Mutating a nanobody against a Haloferax DUSAM domain-containing protein

Target sequence: MTDAVDLPVRVRDALTAAFGDAREAIRSGDTETARECTEKASRILQHKVPPSPLKEQLKHGLAAVERTVADEPLVASEYLRLMKQLLDE

Starting nanobody: EVQLVESGGGLVQPGGSLRLSCAASGGASLDFFVGWFRQAPGKEREFVAAILTESGTTAYADSVKGRFTISADNSKNTAYLQMNSLKPEDTAVYYCAKDNPERGIDWGQGTLVTVSS

Computed backbone of the complex, before any changes:
């Protein structure tokens, strides 16, 4: 199931930046900033990305980050890496 | 109740190969994220490899890229880590991890891999 969604460059760049900023915040031990970044990504996803398998995967990934960022930051960081890879496919 | 059972660890010489398995039981599916992490004696747990089971998207730590391959067989609820060209620094307890919508992540108990002559 490989469905490409044609995202405006601005939307793709904003999501990629939010995921990267979240990973950097995790690296620094700044859980609160990481959550702010993923909340920003969730709003972009909700409002700027049309219904698609990509949207559902990113929604699942962001929820997984929220559930893991405090207690399993290593796992949360890898969720974010995978979501960035999904945007490049 | 979900359980993750790792198997396939053991003693192997440098340059050898092992295949680790992670089977989910208790009515669970390997949905979304499955990953392998490892912890060597005296070190922190580190990421090894992960797969998004529906898209097939994979990620690897730089230290294992080109040598390890993660895969999943959804019909068997099992994920695999094929480890080739093993080095002494790969010695660790390897843990399987699976996405858990309620608790964040489920961990297996670990399987020991020792690479030594």

Every structure and every verdict on binding here comes from computation, not from experiment.

1. Q: Binder A50, in CDR2, only grazes target L82. What does A50I do?

A: It is predicted to impair binding, so the parent stays. Isoleucine reaches target E78, Y79 and L82, but binder F32 and D99 lose contacts with Y79, and binder L52 with L82. The added bulk probably displaces its neighbours.

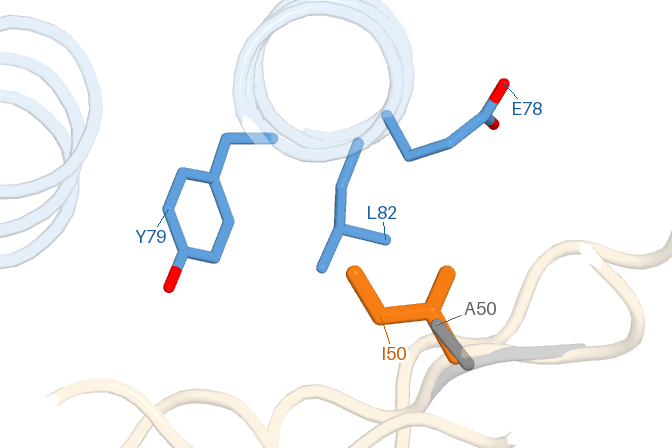
A50I beside target E78, Y79 and L82, with the old side chain gray, the new one orange and target residues blue. These views use one predicted model apiece and draw its polar contacts as dashes; the text follows the consensus of the predictions, so the two can differ.

2. Q: Binder S55, in CDR2, brushes target Q57 and L86. How does S55Q compare?

A: Expected affinity is about the same, and serine stays. Glutamine rests against both residues, but the closer contact apparently adds little.

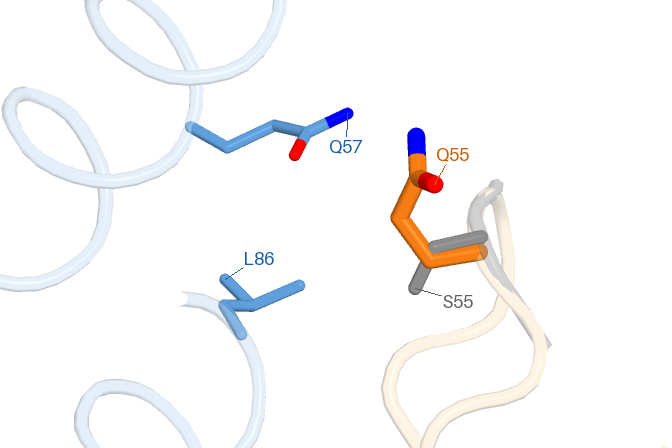
S55Q with target Q57 and L86.

3. Q: Binder T57 (CDR2) hydrogen-bonds to target E89, while binder I105 (CDR3) lies against target E72 and V75. What follows from T57V+I105S?

A: The pair is expected to enhance affinity and becomes the parent. Valine meets target Q85 and L86, while serine hydrogen-bonds to target E72 through both backbone and side chain. A hydroxyl plausibly suits that carboxylate, although this step cannot separate the two mutations.

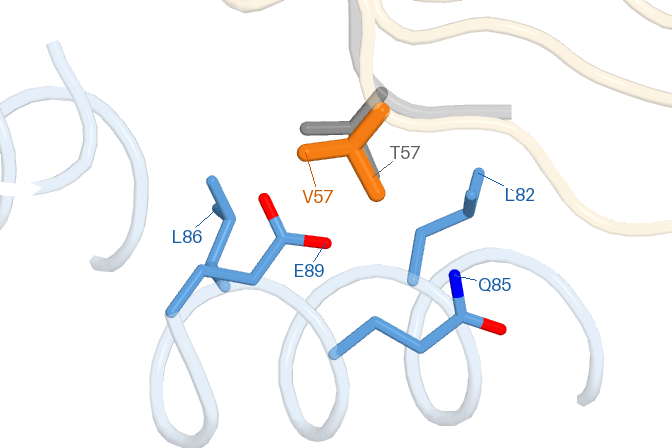
T57V with target L82, Q85, L86 and E89.

4. Q: Binder F32, in CDR1, covers target H60, G61 and Y79. What happens with F32Q?

A: The score is roughly level, and the parent is kept. Glutamine still contacts target H60 and hydrogen-bonds to the backbone of target Q57, which may offset losing the ring.

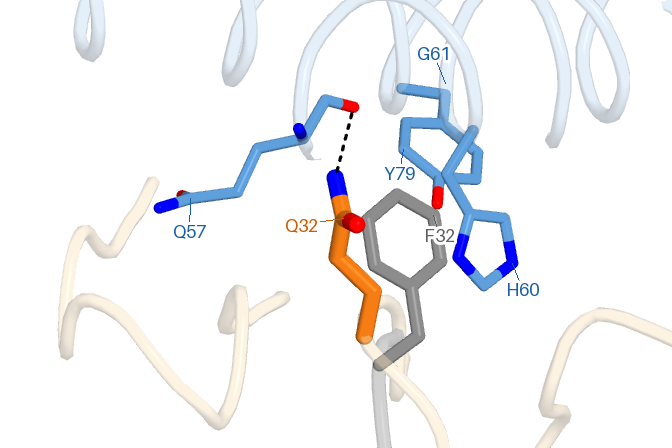
F32Q with target Q57, H60, G61 and Y79.

5. Q: Binder N100, in CDR3, makes a backbone hydrogen bond to target R67. How does N100D fare?

A: It is far inferior by the score and is dropped. No reliable binding arrangement emerges, so contacts cannot explain why an acid fails beside an arginine.

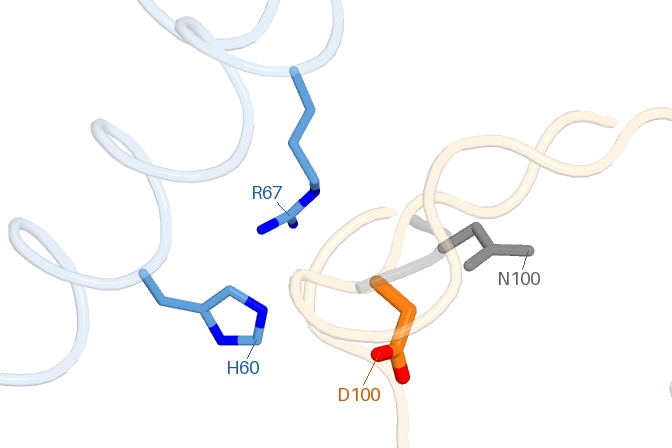
N100D laid onto the parent's pose, with target H60 and R67.

6. Q: Binder L52, in CDR2, sits against target L82 and L86. What is the effect of L52F?

A: It is predicted to improve binding and is carried forward. Phenylalanine keeps both leucines and adds target Q57, Y79 and M83. Filling this largely hydrophobic patch seems to outweigh the loss of binder D99's bonds to target H60 and R67.

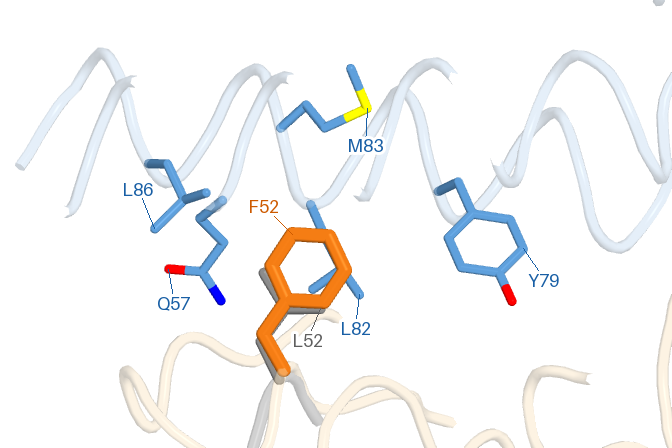
L52F with target Q57, Y79, L82, M83 and L86.

7. Q: Binder S105 hydrogen-bonds to target E72. What does S105L do?

A: It is expected to reduce affinity, so serine remains. Leucine touches target T68, E72 and V75 but forms no hydrogen bonds to E72. That loss is the likely cost, even though binder D99 regains its polar contacts.

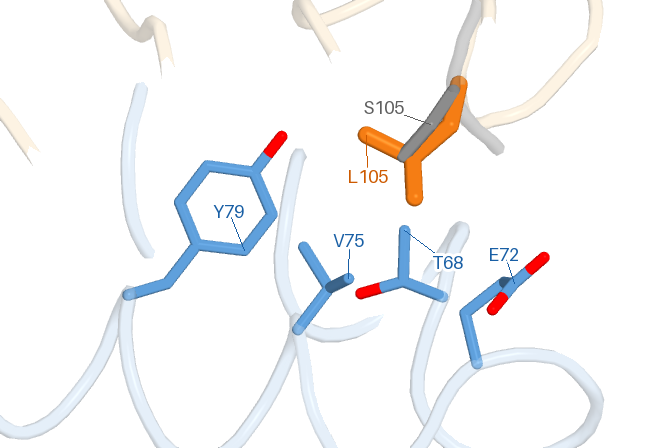
S105L with target T68, E72, V75 and Y79.

8. Q: Binder R103, in CDR3, has no consistent target partner. How does R103K compare?

A: Predicted binding is essentially unchanged, and the parent stands. Lysine only skims target R67, as suits a peripheral swap that preserves charge.

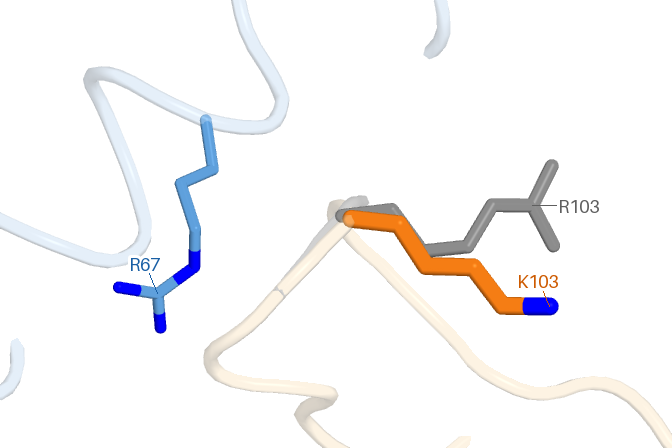
R103K with target R67.

9. Q: Binder G104, in CDR3, lightly touches target R67, T68 and E72. What comes of G104T?

A: It about ties by the score and is not adopted. Threonine and binder W107 both settle against target E72, and binder P101 bonds to target R67, yet these contacts bring no clear benefit.

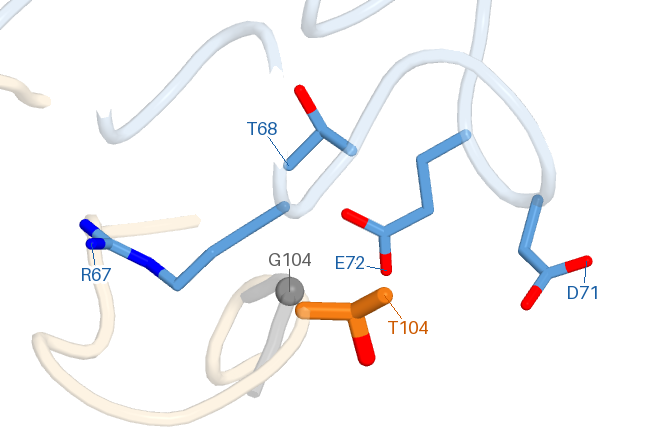
G104T with target R67, T68, D71 and E72.

10. Q: In CDR2, binder I51 grazes target L82, and binder S55 grazes target Q57 and L86. What about I51Y+S55H?

A: The pair is predicted to impair binding and is discarded. Tyrosine still hardly reaches L82, while histidine leans on Q57 and L86. Binder K65 now approaches target R81, so charge repulsion may contribute, but neither mutation can be singled out.

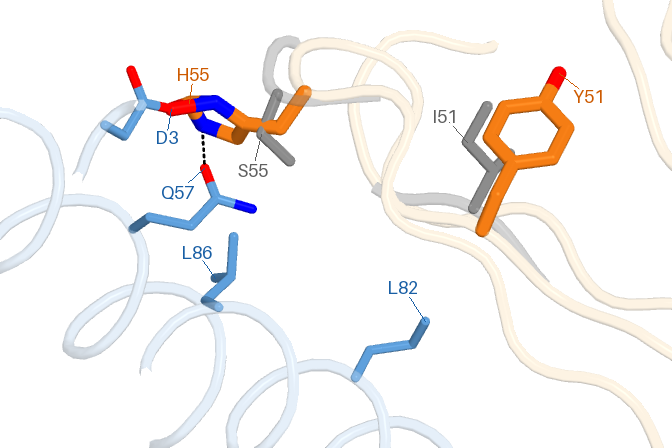
I51Y+S55H with target D3, Q57, L82 and L86.

11. Q: Binder S105 offers its hydroxyl to target E72. What happens with S105E?

A: It is expected to reduce affinity sharply, and the parent stays. The complex cannot be modelled with confidence, though repulsion between the two glutamates is a reasonable guess at the cause.

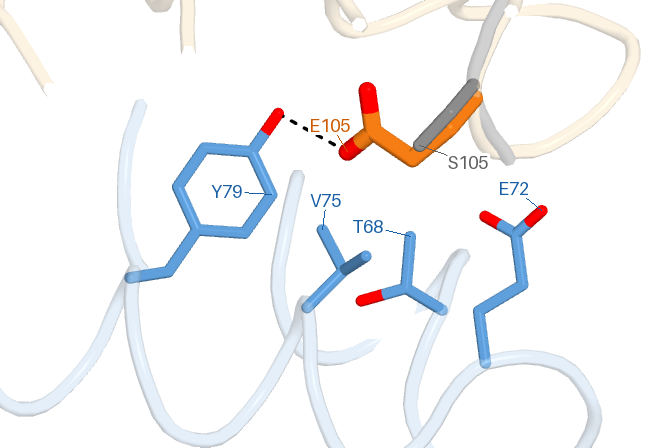
S105E with target T68, E72, V75 and Y79.

12. Q: Binder F33, in CDR1, presses on target Y79 and L82. How does F33L fare?

A: By the score it is far inferior, so phenylalanine stays. Leucine contacts target H60 and Y79 but gives up L82, and binder F32 loses target Y79. The ring probably both spans this helix face and supports its neighbour.

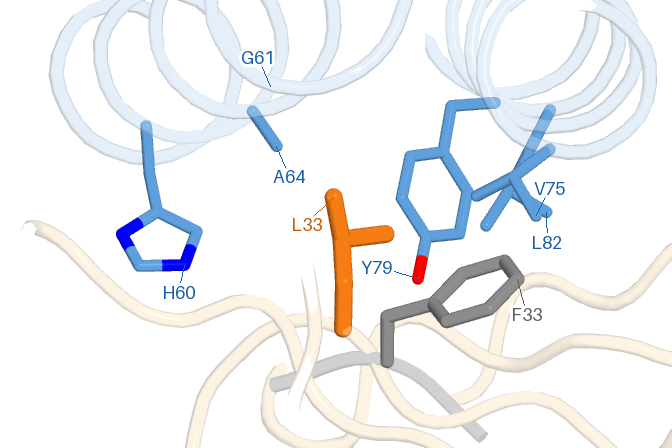
F33L with target H60, G61, A64, V75, Y79 and L82.

13. Q: Binder F32 contacts target H60, G61 and Y79, and binder A59 (CDR2) contacts target R81 and L82. What does F32M+A59F do?

A: It is predicted to impair binding severely and is dropped. The binder has no dependable placement. A ring at 59 might crowd the target helix, but either mutation could be responsible.

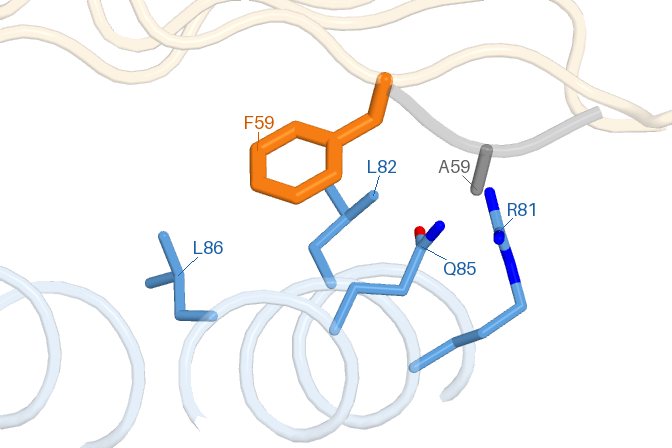
A59F with target R81, L82, Q85 and L86.

14. Q: Binder D99, in CDR3, now only brushes target R67 and Y79. What follows from D99E?

A: It is superior by the score and becomes the parent. Glutamate lies against target H60, hydrogen-bonds to it and forms a salt bridge with target R67. Its extra methylene likely supplies the reach to restore the bonds lost in step 6.

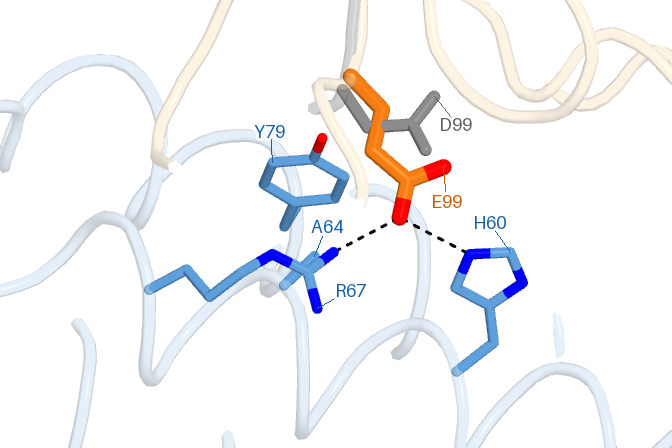
D99E with target H60, A64, R67 and Y79.

15. Q: Binder F32 still covers target H60, G61 and Y79. What is the effect of F32A?

A: It is expected to reduce affinity greatly and is not kept. Alanine retains only a faint touch on H60. Since glutamine is tolerated in an earlier parent, the position seems to need reach more than aromaticity.

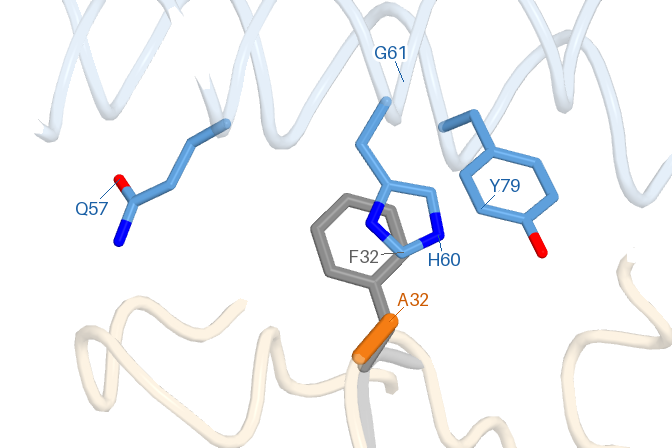
F32A with target Q57, H60, G61 and Y79.

16. Q: Binder A50 grazes target L82, while binder F52 rests on target Y79, L82, M83 and L86. How does A50E+F52A compare?

A: It is far inferior by the score, and the parent stands. No trustworthy complex is predicted. Removing the ring and placing an acid near target E78 could each hurt, but their effects are not separated.

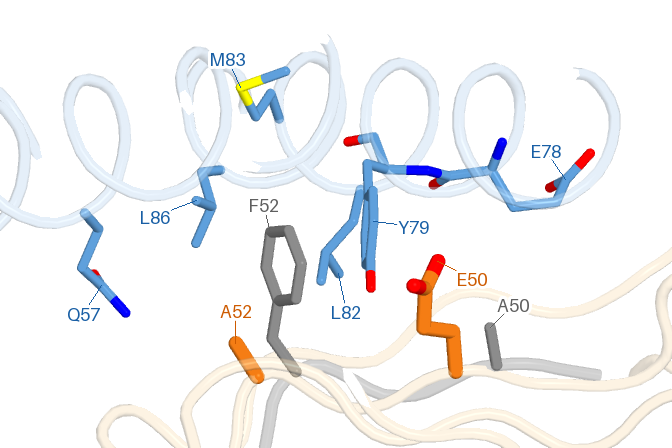
A50E+F52A with target Q57, E78, Y79, L82, M83 and L86.

The best design is the one from step 14, carrying L52F+T57V+D99E+I105S. It is far superior to the start by the score, and its interface is predicted with confidence.

Final nanobody: EVQLVESGGGLVQPGGSLRLSCAASGGASLDFFVGWFRQAPGKEREFVAAIFTESGVTAYADSVKGRFTISADNSKNTAYLQMNSLKPEDTAVYYCAKENPERGSDWGQGTLVTVSS

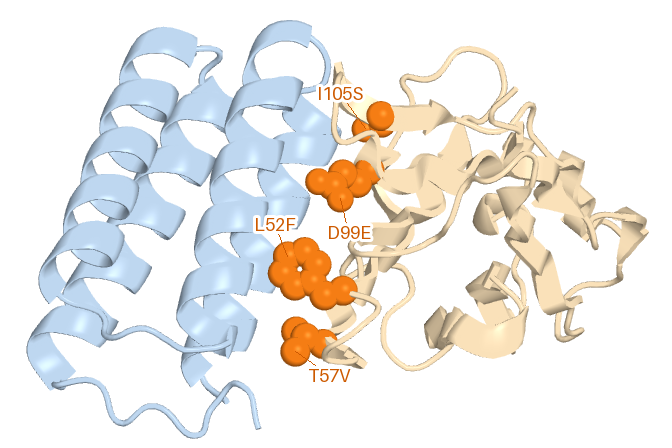
The final complex, with the target pale blue, the binder pale orange and the side chains changed from the start as orange spheres.

The predictions favor aromatic rings at binder positions 33 and 52, covering the target's helical patch of V75, Y79, L82, M83 and L86. Position 32 needs enough side chain to engage target H60, which phenylalanine or glutamine provides. At the polar edge, they favor glutamate at 99 to reach target H60 and R67, and a small, neutral hydrogen-bond donor at 105 for target E72. Binder F37, F47 and W107, with backbone bonds from T58, Y60 and P101, support the modelled interface but are untested, and V57 is never assessed alone.

The predictions argue against alanine at 32, leucine at 33, bulk at 50, aspartate at 100, and leucine or glutamate at 105. Single changes tried at 55, 103 and 104 make little predicted difference, even where they add contacts.